The target was a tetratricopeptide repeat-containing protein from Geodermatophilaceae.

Target sequence: MTHPFEIDLHSEFLQADLFLSMGQPIEAARVLQRVVAAEPRNEAALELLARSYFGSAQLGRAEETLLRLVELAPANGWARRALARTLERQSRTEEAVPHHRVADALGAD

Starting nanobody, numbered sequentially along the chain: QLQLVESGGGLVQAGGSMRLSCAASRNIDNYIMGWHRQAPGKQRELVAKIAGSDTDYADSVKGRFTISRDNTKNTVYLQMNSLKVEDTAVYYCAAVDDSEGEAYWGQGTQVTVSS

All structures and binding outcomes described here were predicted by computation, not measured.

## Variant 1: I32→E and K49→D

The binder changes I32→E in CDR1 and K49→D in CDR2 were predicted to weaken binding greatly. I32 had rested against target P74, A75 and L106, while K49 had hydrogen-bonded to the backbone of A75 and L106. The variant could not be placed reliably, perhaps because carboxylates suit neither a nonpolar patch nor backbone carbonyls. The starting design remained the template, the best design so far and the basis for the next variant.

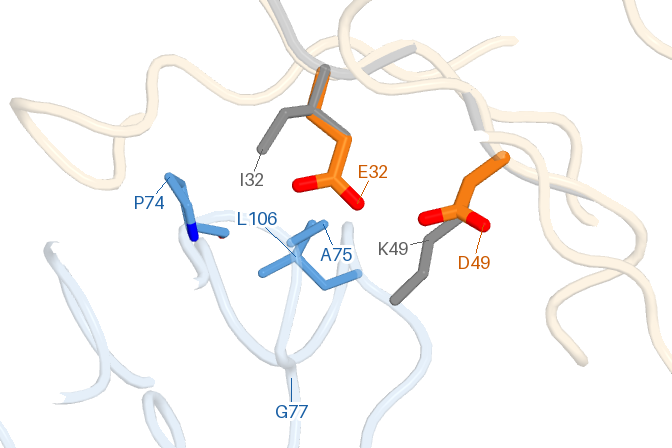
I32→E and K49→D laid onto the template's pose, with old side chains gray, new ones orange, and target P74, A75, G77 and L106 blue. These views use one predicted model apiece and draw its polar contacts as dashes; a bond that most other predictions lack is treated as absent in the text.

## Variant 2: A51→D and G101→Y

Combining A51→D in CDR2 with G101→Y in CDR3 had a strongly negative predicted effect. Binder A51 had only grazed target A75, as G101 had target P98 and V102. A charge or a large ring may have fitted these margins poorly, but no dependable complex emerged to show how. Neither change was kept.

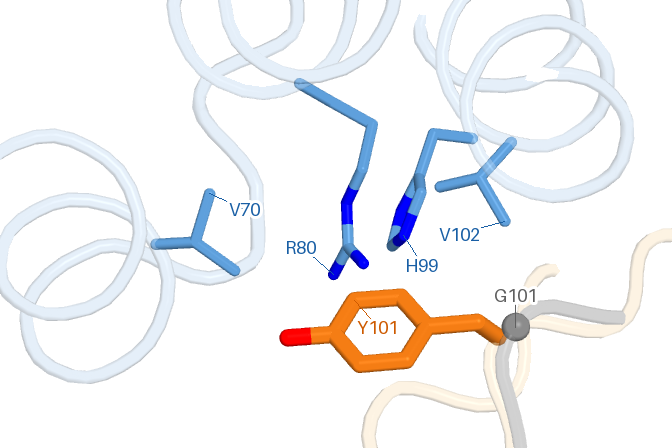
G101→Y laid onto the template's pose, near target V70, R80, H99 and V102.

## Variant 3: I32→F and S99→D

I32→F, together with S99→D in CDR3, was predicted to diminish binding sharply. The binding geometry became uncertain, and the template stood. Since binder S99 had made no lasting target contact, the likelier cause was a rigid ring replacing isoleucine against target P74, A75 and L106, although the added charge could also have mattered.

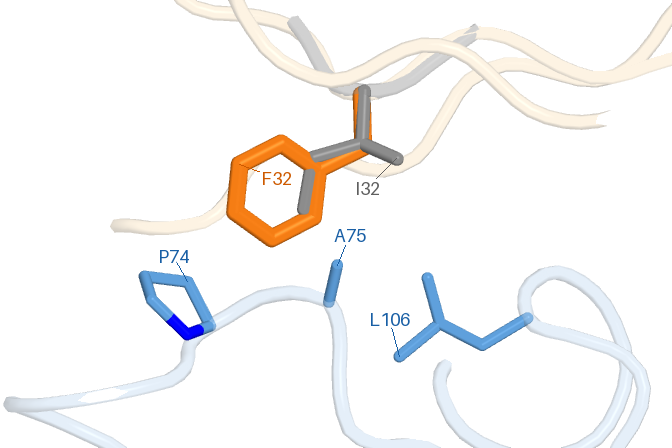
I32→F overlaid on the template's pose, beside target P74, A75 and L106.

## Variant 4: V96→L

The single CDR3 change V96→L was predicted to be very harmful and was dropped. Valine had nestled against the target's helical residues V102, A105 and L106, whereas leucine left the binder without a convincing placement. Both are hydrophobic, so shape probably mattered: leucine is longer and branches farther from the backbone.

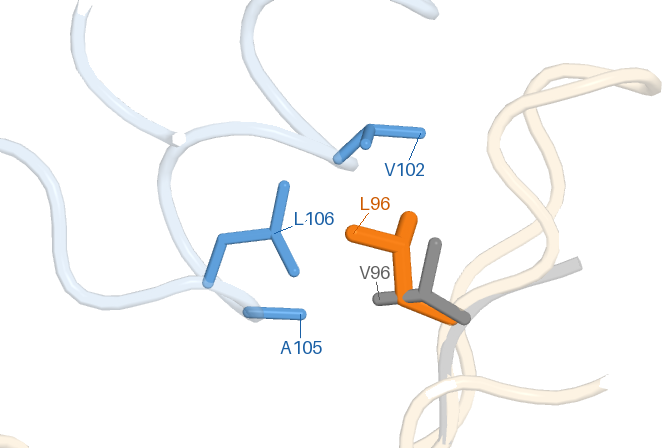
V96→L overlaid on the template's pose, with target V102, A105 and L106.

## Variant 5: I32→V and D98→G

For I32→V with the CDR3 change D98→G, the predicted effect was strongly negative. Binder D98 had touched target P74 and formed a salt bridge with R80. Glycine removed that side chain and may have loosened the loop, while valine offered less surface to target P74, A75 and L106. No reliable arrangement was found, and the template stayed.

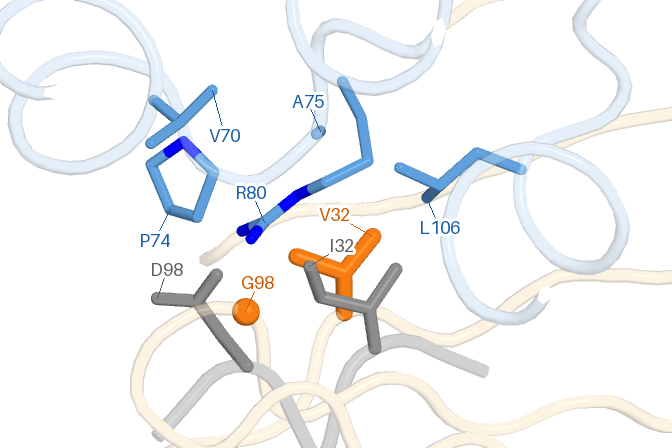
I32→V and D98→G with target V70, P74, A75, R80 and L106.

## Variant 6: A94→F

A94→F, at the base of CDR3, was predicted to strengthen binding. Like alanine, phenylalanine lay against target A105, although binder V96 lost its own contact with that residue. The larger ring may have covered this small nonpolar side chain more fully. The variant became the template.

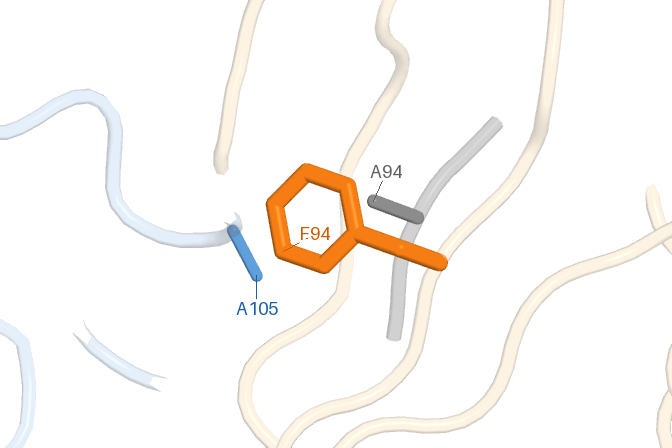
A94→F beside target A105.

## Variant 7: G101→A

In CDR3, G101→A was predicted to boost binding. Glycine had merely skimmed target R80, P98, R101 and V102, whereas alanine settled against P98. A methyl group suits proline's nonpolar ring and also restricts the binder's backbone, and either could have helped. A101 was carried forward.

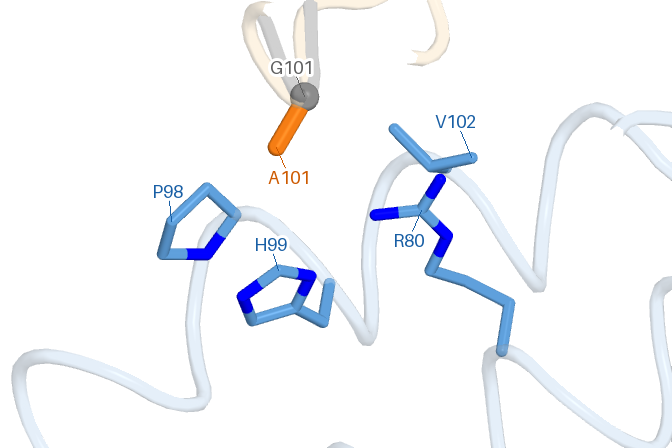
G101→A among target R80, P98, H99 and V102.

## Variant 8: I32→L and K49→Q

Together, I32→L and K49→Q were predicted to weaken binding substantially. Leucine still met target A75 and L106 but lost P74. Glutamine only brushed A75 and L106, without lysine's hydrogen bonds to their backbone. Altered branching and shorter reach may both have loosened the fit, and the pair was discarded.

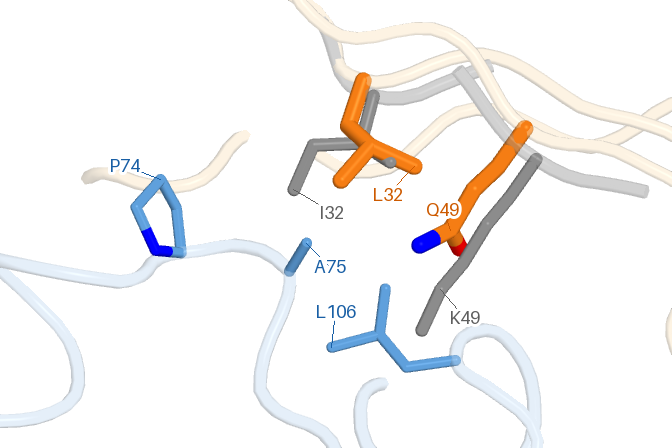
I32→L and K49→Q with target P74, A75 and L106.

## Variant 9: E102→Q

The CDR3 change E102→Q was predicted to be harmless, leaving binding about the same. Glutamate and glutamine each made only glancing contact with target V102, suggesting that the negative charge contributed little there. The template retained E102.

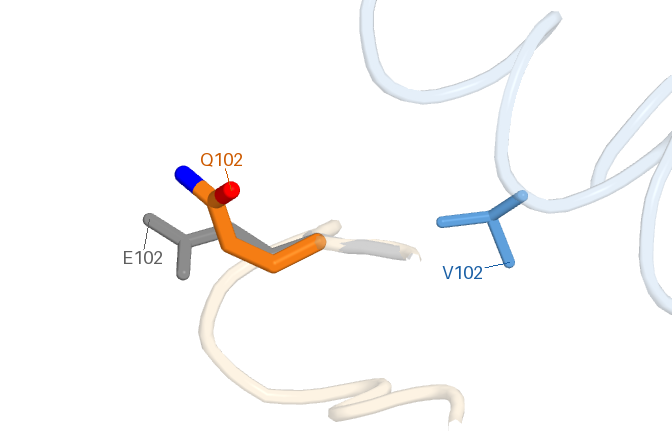
E102→Q near target V102.

## Variant 10: K49→W and A101→N

Pairing K49→W in CDR2 with A101→N in CDR3 had a positive predicted effect. Tryptophan leaned on target A75, replacing lysine's hydrogen bonds to the A75 and L106 backbone. Asparagine made the opposite trade, giving up packing against target P98 for a hydrogen bond to R80. Meanwhile, the backbone of binder D98 lost its hydrogen bond to R80.

A broad indole can bury nonpolar surface, and an amide oxygen is a good partner for arginine, so either change might explain the gain. Both entered the template.

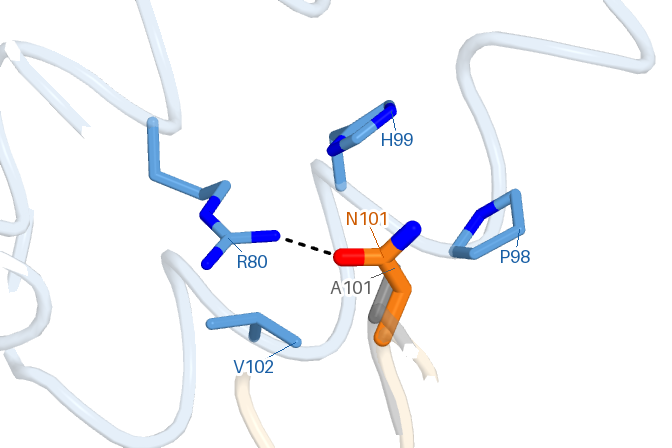
A101→N with target R80, P98, H99 and V102.

## Variant 11: F94→A and D98→S

The CDR3 changes F94→A, a reversion, and D98→S were jointly predicted to be helpful. In the template, D98 had lain against target P74; serine instead hydrogen-bonded to target R80 through both backbone and side chain. Alanine scarcely reached target A105, but binder V96 gained packing against A105 and L106, and binder N101 against target H99.

The smaller residues may have let the loop seat more closely, though their contributions could not be separated. This variant became the template, so the ring favored earlier was dispensable in this setting.

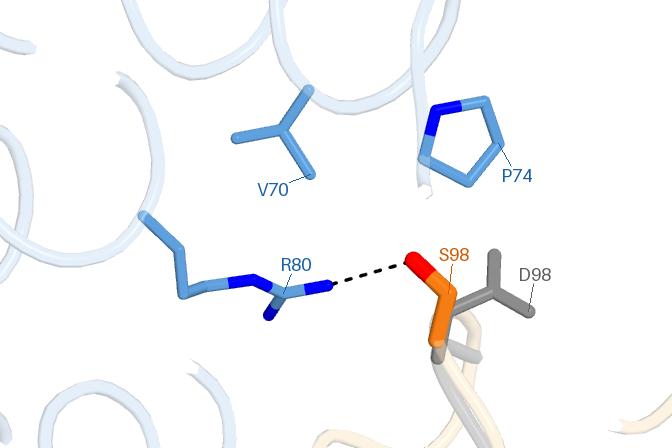
D98→S with target V70, P74 and R80.

## Variant 12: N101→F and E102→R

Neighboring CDR3 changes, N101→F and E102→R, were predicted to diminish binding severely. The complex could no longer be modelled with confidence. Binder N101 had hydrogen-bonded to target R80 and contacted H99, while E102 had hardly met V102. Phenylalanine's side chain could not replace that bond, and arginine may have been repelled by target R80 or R101. The template was unchanged.

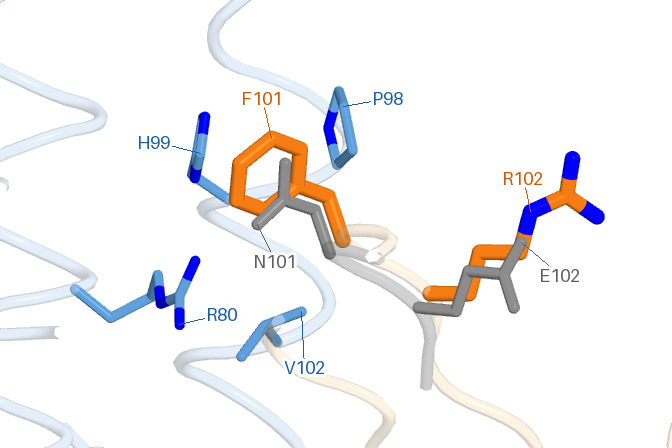
N101→F and E102→R near target R80, P98, H99 and V102.

## Variant 13: I32→T and S98→N

The predicted effect of I32→T with S98→N was negative. Threonine held on to target L106 but lost P74 and A75. Asparagine preserved serine's hydrogen bonding to target R80 and added contact with P74. This pointed to the smaller, more polar CDR1 residue as the likelier cause, without isolating it. Neither change was adopted.

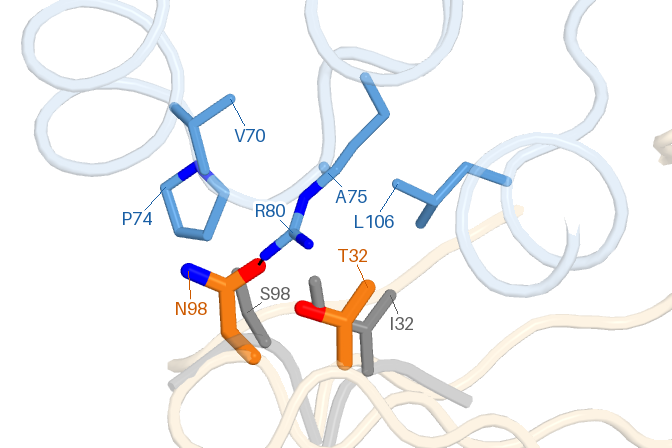
S98→N and I32→T with target V70, P74, A75, R80 and L106.

## Variant 14: I32→Y and A94→R

A variant carrying I32→Y and A94→R was predicted to weaken binding drastically. It had no trustworthy position on the target and was set aside. Tyrosine may have crowded target P74, A75 and L106, where isoleucine had fitted. Arginine introduced a long, charged side chain where alanine had lightly touched the nonpolar target A105.

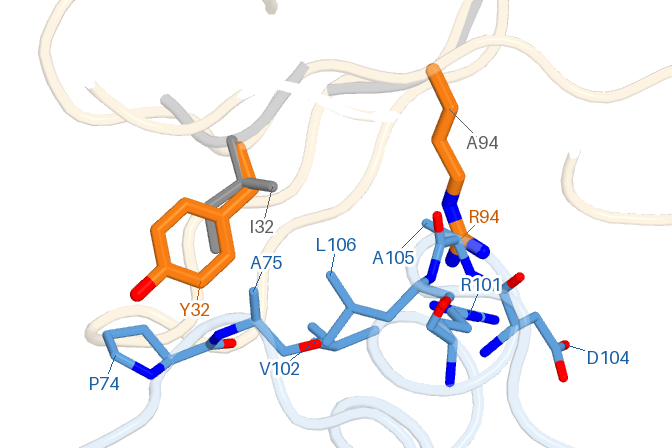
I32→Y and A94→R laid onto the template's pose, with target residues including P74, A75, D104, A105 and L106.

## Variant 15: A94→I and A103→L

Within CDR3, A94→I plus A103→L was predicted to be harmful. Isoleucine pressed against target A105 more than alanine had, and leucine extended its position's contacts from target V102 to R101 and A105. Binder W49 also reached target L106. However, binder V96 lost its packing against A105 and L106, and S98 lost its side-chain hydrogen bond to target R80. The added bulk apparently displaced more valuable interactions, and the template stood.

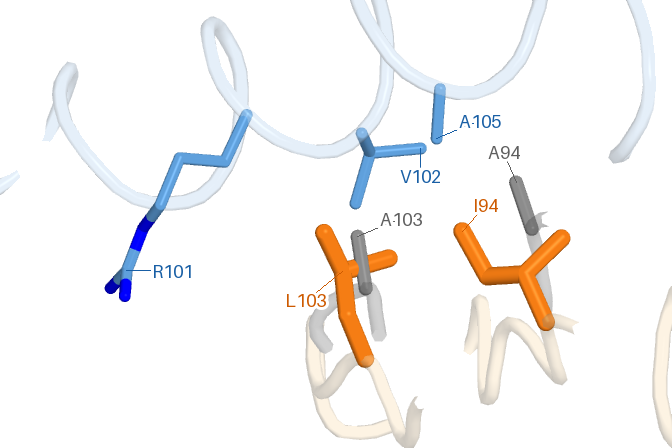
A103→L and A94→I beside target R101, V102 and A105.

## Variant 16: I32→A

On its own, I32→A was predicted to diminish binding greatly. Alanine lost target P74 and only skirted A75 and L106. Binder S98 gained packing against P74 and a hydrogen bond to its backbone, but these evidently did not compensate. The result suggested that isoleucine's hydrophobic bulk was important here, and I32 was retained.

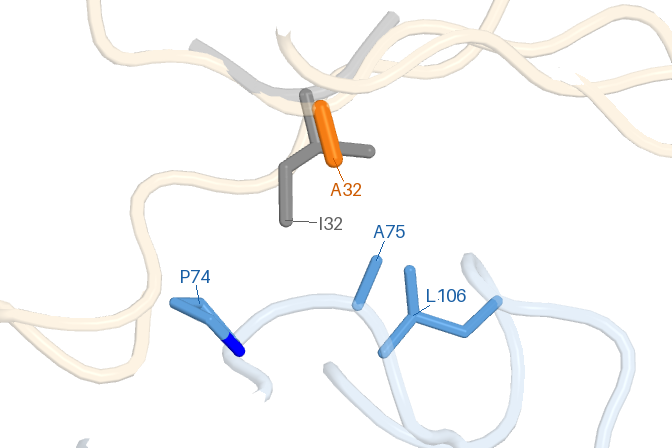
I32→A with target P74, A75 and L106.

## The final design

Variant 11 was the best overall, with a confidently modelled interface and far better predicted binding than the starting design. Its net changes were K49→W, D98→S and G101→N.

Final sequence: QLQLVESGGGLVQAGGSMRLSCAASRNIDNYIMGWHRQAPGKQRELVAWIAGSDTDYADSVKGRFTISRDNTKNTVYLQMNSLKVEDTAVYYCAAVDSSENEAYWGQGTQVTVSS

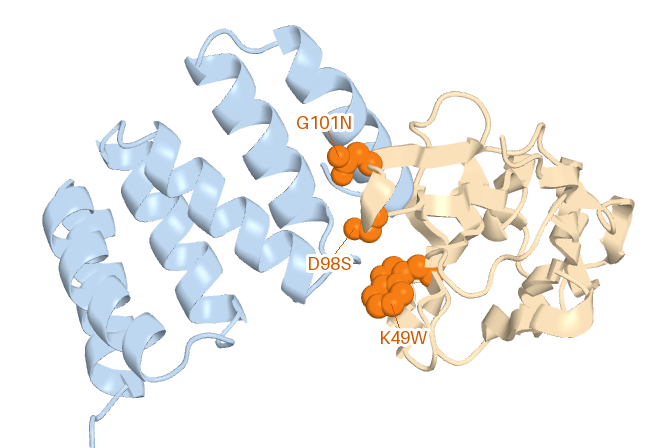
The whole final complex, with the target pale blue, the binder pale orange and side chains that differ from the start as orange spheres.

## What the target favored

The predictions favored closely fitted, β-branched hydrophobic residues on the binder: I32 against target P74, A75 and L106, and V96 against target V102, A105 and L106. Around them, binder W49 covered target A75 and binder A103 met target V102. From the framework, H36 hydrogen-bonded to the backbone of target A105, H36 and W105 contacted that residue, and L46 rested on target G107. Near target R80, the preferred combination was compact, neutral hydrogen-bonding residues, S98 and N101.

The predictions argued against replacing binder I32, since every such variant fared worse, although only alanine was tried alone. They also disfavored leucine at 96 and, in paired changes, aspartate or glutamine at 49, aromatic rings at 101, and enlarging 94 and 103 together. Position 94 accepted alanine or phenylalanine depending on its neighbors. Added bulk was best avoided where it cost both the packing of V96 and hydrogen bonding to target R80.